Substitutions in a minibinder against an actinomycete hydrolase

The target was a hydrolase from Actinomycetes, possibly one domain of a larger protein. The site lay across helices and neighboring loops, where hydrophobic side chains sat among charged ones.

Target sequence: MRILAIGSHPDDIELGCGATLLKAREQGARLALLVLTDGRLGPGDPHLRDREQQAAARQLGARLYRGGFRDGELAHDAALTRRIEDVLAEFRPDLVLTHAPADSHQDHRAAARATVAAARTHPHLLHYEGPTTLDFQPTVYSDVTGHVPGKLALLRHHLSQVVGSRRVDLDALAAQARFRGFQGRLEDAEAFTATRSLLSLGVPAAALPRQVTA

Starting 70-residue minibinder: GISFSSVEELRDILRRASGRDRLVLEVDVNSPDFEEYLRVIYDSDDFEVTMIPYNKERKNATVYLERRRQ

Computed backbone of the complex, before any changes:
């Protein structure tokens, strides 16, 4: 299974689906991250933010793609959509993860909309939540029981965001996983909405009679 | 892990450790130099950051480094 996770800024992906990605990697998935901007409006500088993201991607065993856009300047336009299409064509994911479209941050909204446009024929596109997500009504629950400590370790690579600002609150993220786990009848979960997901009706051979028809 | 209290001390630690395969640093997250510590660590030619364990009770970051492959 090949999974591409798309985020606007360094840390967005780990915040939204870091535990899911760790579990998928453990199960033999191939991972790629596309980080669209340099994160320059947050603490730290773009170079530091990039190095932190590289370290997190390395711990995930993920390939890191960069969008090359500036923090705060994402727009749902041809340039953003084309960049995402290029990465989709190169990596060829089975599953795409990105921001939920309802969000107070303009970059998250633009990234979500451009991903929906770029992945218009893609069979599986799910949306993760973050601290700025609005009106989130999850319909998909990923069981991440046992992977929350690893998620928090991934997020610590983004030390410039964790220290002193409360931009990344690790205790709040652990509590979020517990709450979504409770909703999903699990110990810990990451939650998603879906733009598209194909239902497989792969019935076990024992459950259906095998019929040979001409 | 190795503690330090200045950017110059950190640079000296990294330089003196260049022959090691692994290094563990204790970074004071409350230091006024914290961001510069991160820049020095992540810009090291000899080492790359591999793991920073989460410890709810600690204010320091324990940073695990491994020698960069040539």
């Amino acid at each position: 299974m090949r999974i591409l996770a798309i985020g606007s800024h360094p840390d967005d992906i780990e915040l939204g689906c870091g535990a899911t990605l760790l579990k998928a990697r453990e199960q033999g998935a191939r991972l790629a991250l596309l980080v669209l901007t340099d994160g320059r409006l947050g603490p730290g500088d773009p170079h530091l933010r990039d190095r932190e993201q590289q370290a997190a991607a390395r711990q995930l065993g993920a390939r890191l793609y960069r969008g090359g856009f500036r923090d705060g300047e994402l727009a749902h336009d041809a340039a953003l959509t084309r960049r995402i299409e290029d990465v989709l064509a190169e990596f060829r994911p089975d599953l795409v993860l990105t921001h939920a479209p309802a969000d107070s941050h303009q970059d998250h909204r633009a990234a979500a909309r451009a991903t929906v446009a770029a992945a218009r024929t893609h069979p599986h596109l799910l949306h993760y939540e973050g601290p700025t997500t609005l009106d989130f009504q999850p319909t998909v629950y990923s069981d991440v029981t046992g992977h929350v400590p690893g998620k928090l370790a991934l997020l610590r690579h983004h030390l410039s965001q964790v220290v002193g600002s409360r931009r990344v609150d690790l205790d709040a993220l652990a509590a979020q996983a517990r709450f979504r786990g409770f909703q999903g009848r699990l110990e810990d979960a990451e939650a998603f909405t879906a733009t598209r997901s194909l239902l497989s009706l792969g019935v076990p051979a024992a459950a259906l009679p095998r019929q040979v028809t001409a | 892990g190795i503690s330090f209290s200045s950017v110059e001390e950190l640079r000296d630690i990294l330089r003196r450790a260049s022959g090691r395969d692994r290094l563990v640093l204790e970074v004071d997250v409350n230091s006024p130099d914290f961001e510069e510590y991160l820049r020095v660590i992540y810009d090291s030619d000899d080492f790359e950051v591999t793991m920073i364990p989460y410890n709810k009770e600690r204010k320091n970051a324990t940073v695990y480094l491994e020698r960069r492959r040539q």

The binder faced target residues around G44 to Q59 and R156 to V163, mainly with its second helix and second strand. All structures and outcomes here came from structure prediction, and none was measured in a lab. Each variant was compared with the parent, meaning the best design up to that point.

1. V29T+E35L. Binder loop residue V29 rested against target V163, and E35, in helix 2, hydrogen-bonded to the backbone of target G44. The variant was classified as strongly affinity-enhancing in the prediction and became the parent. T29 kept the V163 contact, while L35 lay against target G44 and S160. Leucine may have covered this shallow surface without the cost of desolvating a carboxylate, but neither substitution was tested alone.

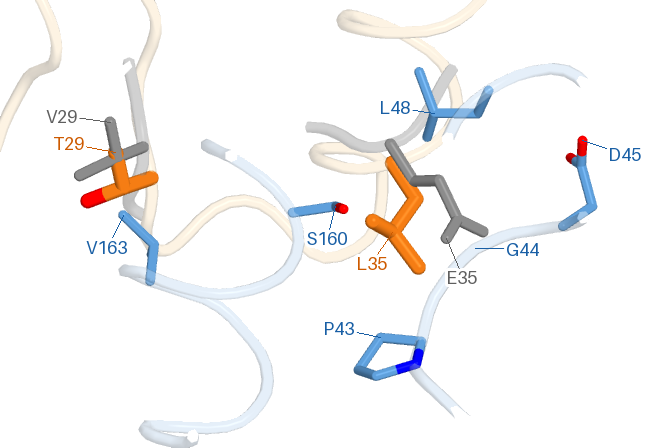
E35L and V29T near target G44, S160 and V163, with old side chains gray, new ones orange and target residues blue. These views use one predicted model apiece and draw its polar contacts as dashes; the text follows the consensus of the predictions, so the two can differ.

2. L35I+L38I. In helix 2, L35 touched target G44 and S160, and L38 sat against target L48, L159 and S160. With both substitutions introduced, the complex was predicted to be weaker, so the parent stayed. I38 kept the same partners, but I35 lost G44, and binder A61 lost target L159. Isoleucine branches closer to the backbone, which may have suited both the helix and this surface less well.

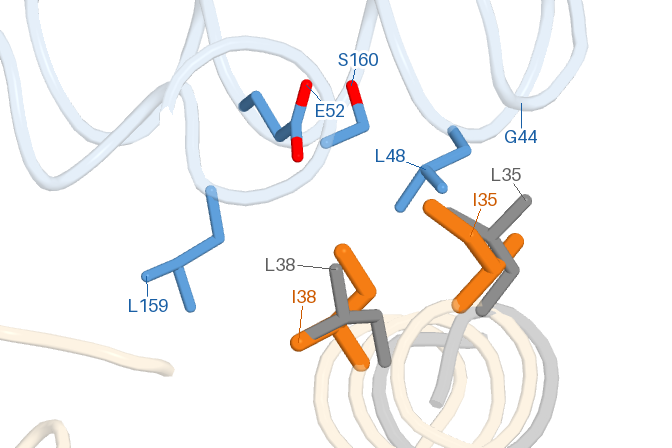
L38I and L35I with target G44, L48, L159 and S160.

3. S6T+E26D. Neither binder S6, in a loop, nor E26, in strand 1, had a steady target contact. The model expected binding to rise, and both substitutions were carried forward. The new residues also stayed off the target, but binder Y54 shifted from target L170 and D171 toward L159 and V162, taking over from P53 a backbone hydrogen bond to target R156. Any benefit was presumably indirect.

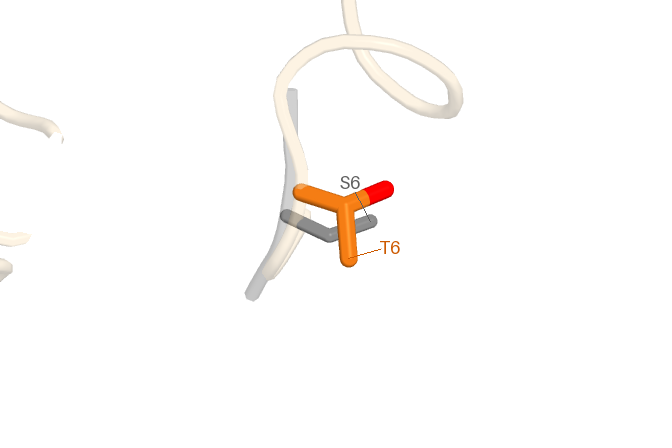
S6T, with no target residue close enough to be drawn.

4. T50L+Y54L. In strand 2, T50 only grazed target Q59 and H157, while Y54 lay against target L159, V162 and V163 and made the backbone bond to R156. This pair hindered predicted binding and was dropped. L50 stayed peripheral, L54 touched only R156, and the backbone bond returned to P53. Leucine probably could not span the hydrophobic patch that the ring had covered.

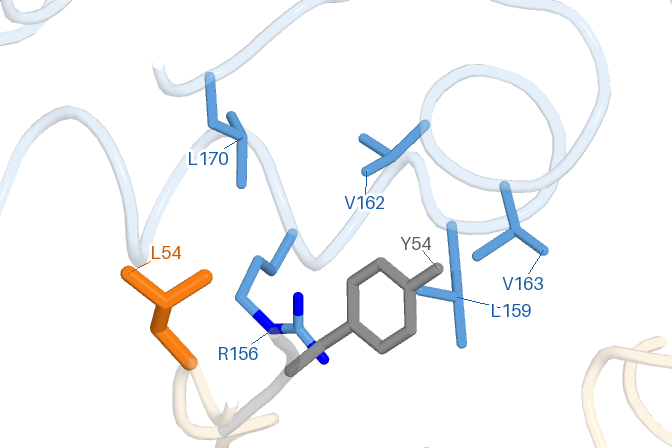
Y54L with target R156, L159, V162 and V163.

5. R39F+K56Q. In the parent, R39 in helix 2 formed a salt bridge with target D45, and loop residue K56 formed one with target D171. This variant fell far short of the parent in predicted binding. The model could not place it reliably, so its contacts were unknown. Removing positive charges that faced aspartates was a plausible cause.

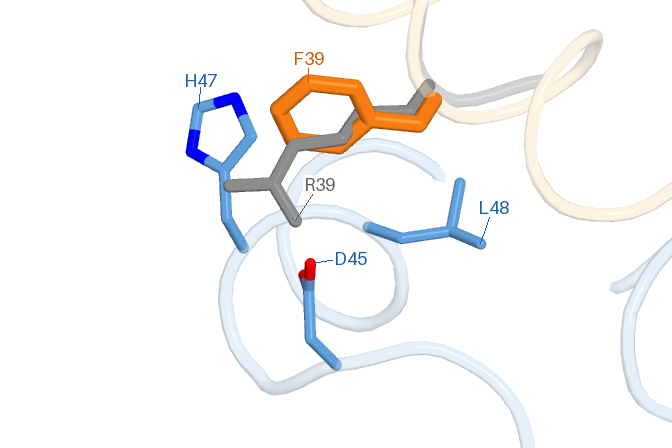
R39F with target D45, H47 and L48.

6. D43N+Y54F. Binder D43, in helix 2, hydrogen-bonded to target H47, and Y54 covered the patch around target V162. The prediction classed the pair as strongly affinity-reducing. N43 found no steady partner, F54 moved to target L152, R156 and L170, and K56 lost its salt bridge. Either the carboxylate or the tyrosine hydroxyl may have helped hold the parent's arrangement.

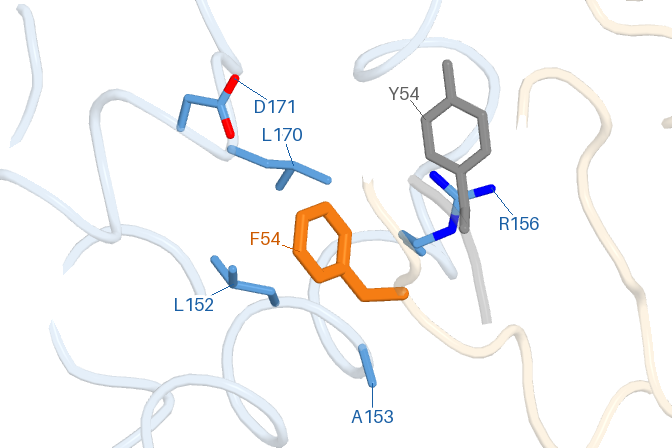
Y54F with target L152, R156, L170 and D171, the old binder laid onto the new pose.

7. Y42E+Y54E. Y42, in helix 2, nestled against target L48, R51 and E52 and hydrogen-bonded to the backbone of target H157, while Y54 covered target L159, V162 and V163. With glutamate at both positions, the modelled complex was far weaker, and no trustworthy pose emerged. Two broad rings had become charges beside hydrophobic surface, and E42 may also have been repelled by target E52.

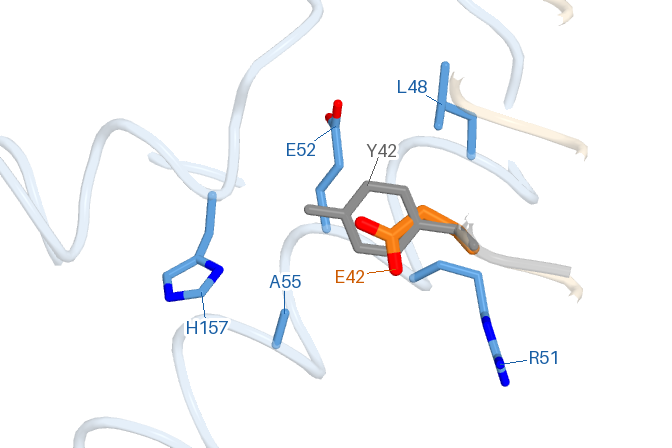
Y42E with target L48, R51, E52 and H157.

8. M51L. Binder M51, in strand 2, only brushed target H157. The model expected binding to hold at about the same level, and the parent was retained. L51 made the same marginal contact, so one hydrophobic side chain seemed to serve as well as the other.

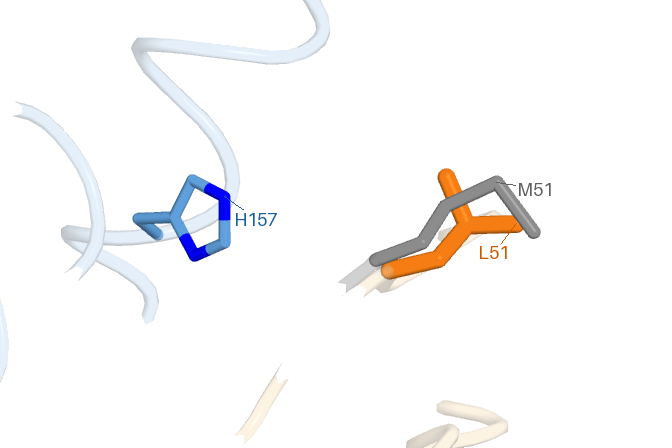
M51L with target H157.

9. R39T. The parent's arginine paired with target D45. This single substitution greatly hindered predicted binding. T39 lost the salt bridge and scarcely reached target L48, and Y54 slid back toward target L170 and D171. With nothing else substituted, this was direct evidence that position 39 mattered, probably because threonine lacked both the length and the charge to engage D45.

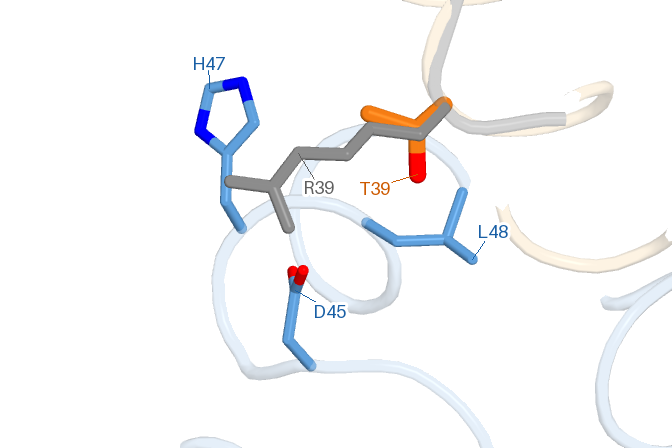
R39T with target D45, H47 and L48.

10. R39L+Y42H. R39 bridged to target D45, and Y42 reached from target L48 to the H157 backbone. The variant underperformed the parent in predicted binding. L39 touched target L48 but could not pair with D45. H42 kept target R51 and E52 while losing L48 and the hydrogen bond, probably because the smaller ring fell short. A new backbone bond from binder V49 to target R58 evidently did not compensate.

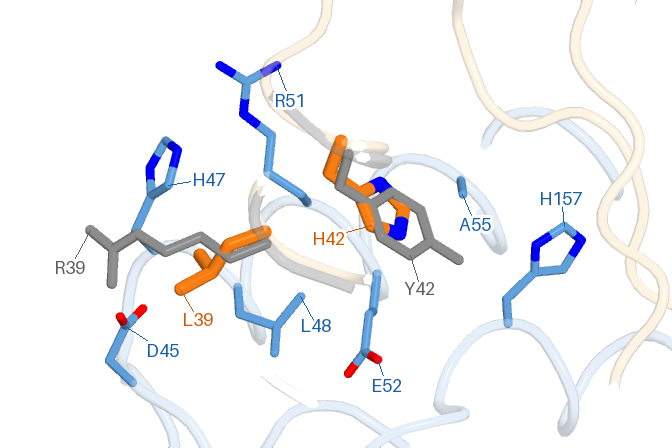
Y42H and R39L with target D45, L48, R51, E52 and H157.

11. L38V+R39Y. L38 touched target L48, L159 and S160, and R39 held target D45. The computed classification was strongly affinity-reducing. V38 no longer reached S160, and Y39 lay against target G44, D45 and L48 with no salt bridge. Y54 also left target L159 and V162. The ring's extra packing apparently could not offset the lost charge and the shorter side chain at 38.

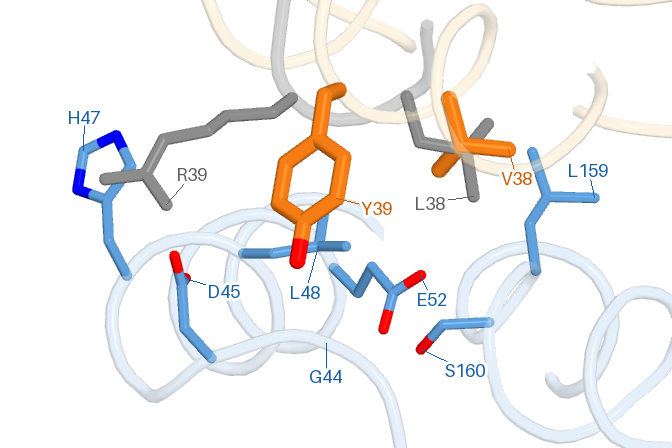
L38V and R39Y with target G44, D45, L48, L159 and S160.

12. L35I+R39Y. In this parent, L35 touched target P43 and S160, and R39 paired with target D45. When these substitutions were introduced, the complex was predicted to be much weaker. I35 kept only S160, while Y39 hydrogen-bonded to D45 and touched target L48. A neutral hydrogen bond seemed a poor stand-in for the ion pair, though L35I may have shared the cost.

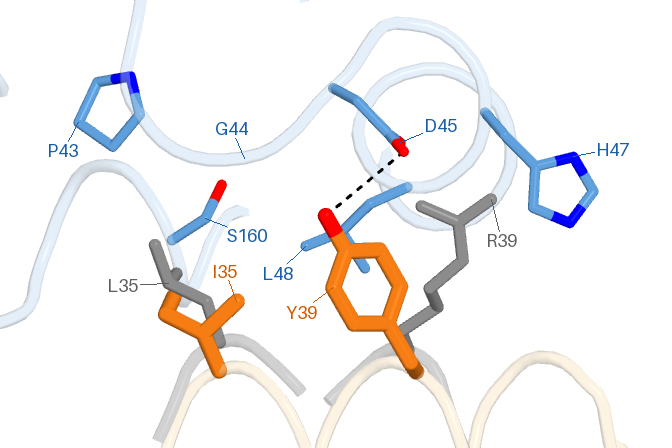
R39Y and L35I with target P43, D45, L48 and S160.

13. I52A+A61T. I52, in strand 2, leaned on target R156 and L159, and A61, in strand 3, also met L159. The model expected binding to fall sharply and could not settle on a pose. Alanine probably left a gap beside L159, and threonine may have crowded the spot that A61 had fitted.

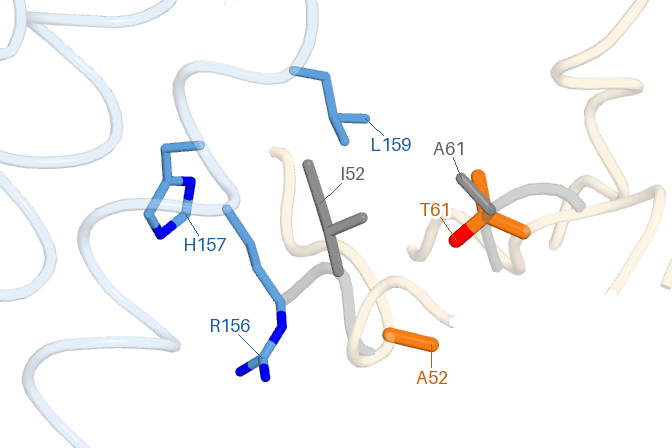
I52A and A61T with target R156, H157 and L159.

14. I52D. The isoleucine sat against target R156 and L159. On its own, this substitution severely hindered predicted binding, leaving no reliable pose. The nearby arginine might suggest a salt bridge, but together with the alanine variant, the result implied a need for hydrophobic bulk. Aspartate also favors strands much less than isoleucine does.

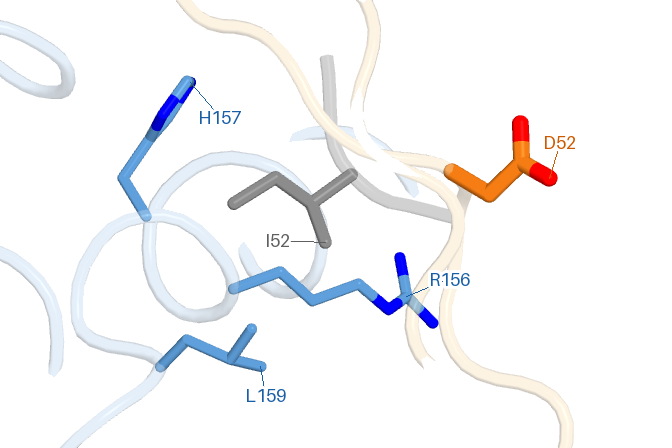
I52D with target R156, H157 and L159, the variant laid onto the earlier design's pose.

15. P53E. Binder P53, in strand 2, made only glancing contact with target R156. This variant far outperformed the parent in predicted binding and replaced it. E53 still only grazed R156, with no salt bridge. Elsewhere, R39 gained contact with target L48 and V49 made a backbone bond to target R58, while Y54's backbone bond and K56's salt bridge disappeared. Removing proline may have let the strand settle better, but the contacts did not clearly explain so large a gain.

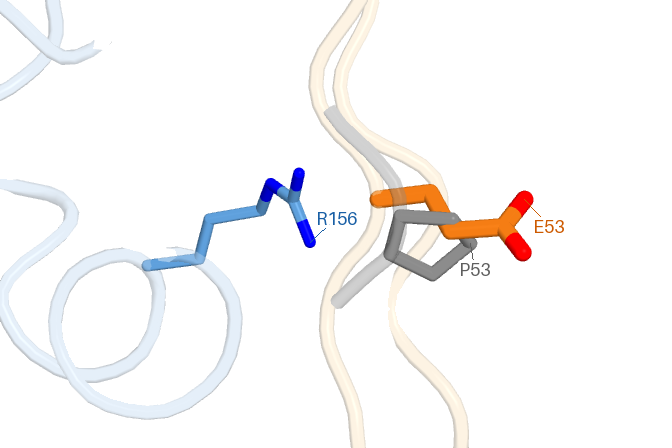
P53E with target R156.

16. R39M+V49A. R39 now both paired with target D45 and touched L48, and V49, in strand 2, made the backbone bond to target R58. The pair was classed as strongly affinity-reducing by the model. M39 kept only L48, A49 lost the backbone bond, and A61 lost target L159. Methionine appeared to mimic arginine's hydrocarbon stem without its charge, and alanine may have loosened the strand.

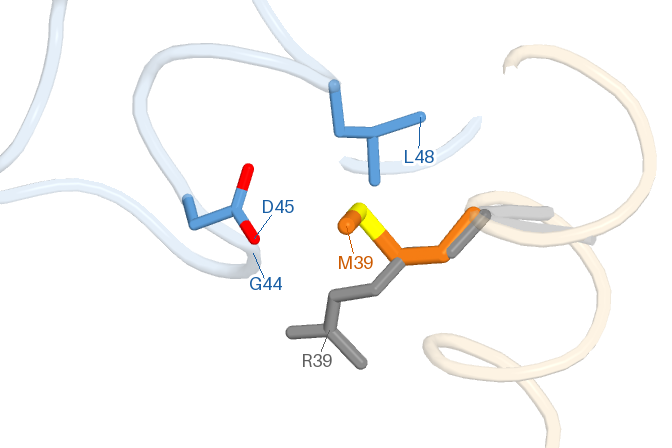
R39M with target G44, D45 and L48.

17. L38M+Y42E. L38 touched target L48, L159 and S160, and Y42 joined target L48, R51 and E52 to the H157 backbone. With these substitutions, the predicted complex was far weaker and had no dependable pose. The same had happened with Y42E in variant 7, which cast suspicion on the glutamate, although it was never tested alone.

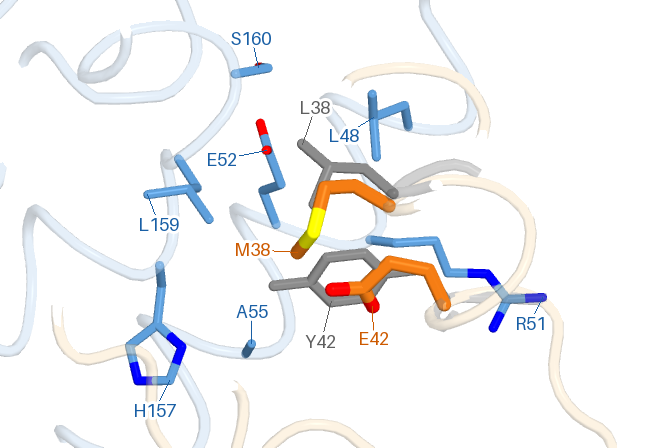
Y42E and L38M with target L48, R51, E52, H157 and L159, the variant laid onto the earlier design's pose.

The best design was variant 15, carrying S6T+E26D+V29T+E35L+P53E. It was predicted to bind far better than the start, with a confidently modelled interface.

Final sequence: GISFSTVEELRDILRRASGRDRLVLDVDTNSPDFLEYLRVIYDSDDFEVTMIEYNKERKNATVYLERRRQ

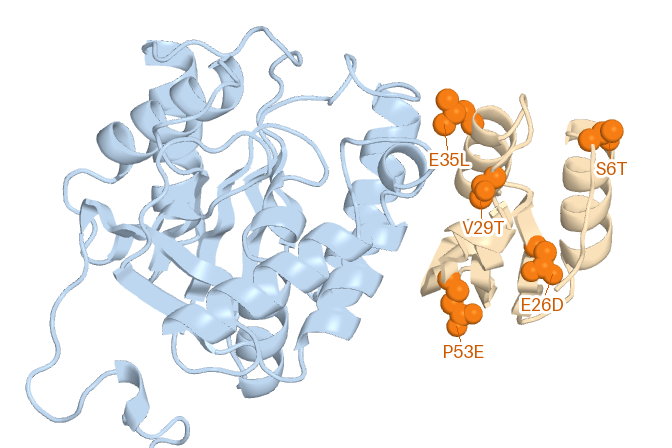
The final complex, with the target pale blue, the binder pale orange and side chains that differ from the start as orange spheres.

For this target, the predictions favored hydrophobic coverage of L48, L159, V162 and V163, flanked by specific polar contacts. The best-supported binder positions, each tested singly, were 39, where a long, positive arginine reached target D45, and 52, where a bulky hydrophobic isoleucine met target R156 and L159. Paired substitutions also pointed to leucines at 35 and 38, tyrosine at 42 to reach the target's H157 backbone, and tyrosine at 54 over the patch around target V162. Binder T29, F34 and A61 completed the packing, while D43 engaged target H47, and E48 and V49 engaged target R58.

Glutamate was favored over proline at binder position 53, and position 51 tolerated leucine. The predictions argued against neutral residues at 39, a small or acidic residue at 52 and, less conclusively, beta-branched residues at 35 and 38 or replacement of either interface tyrosine.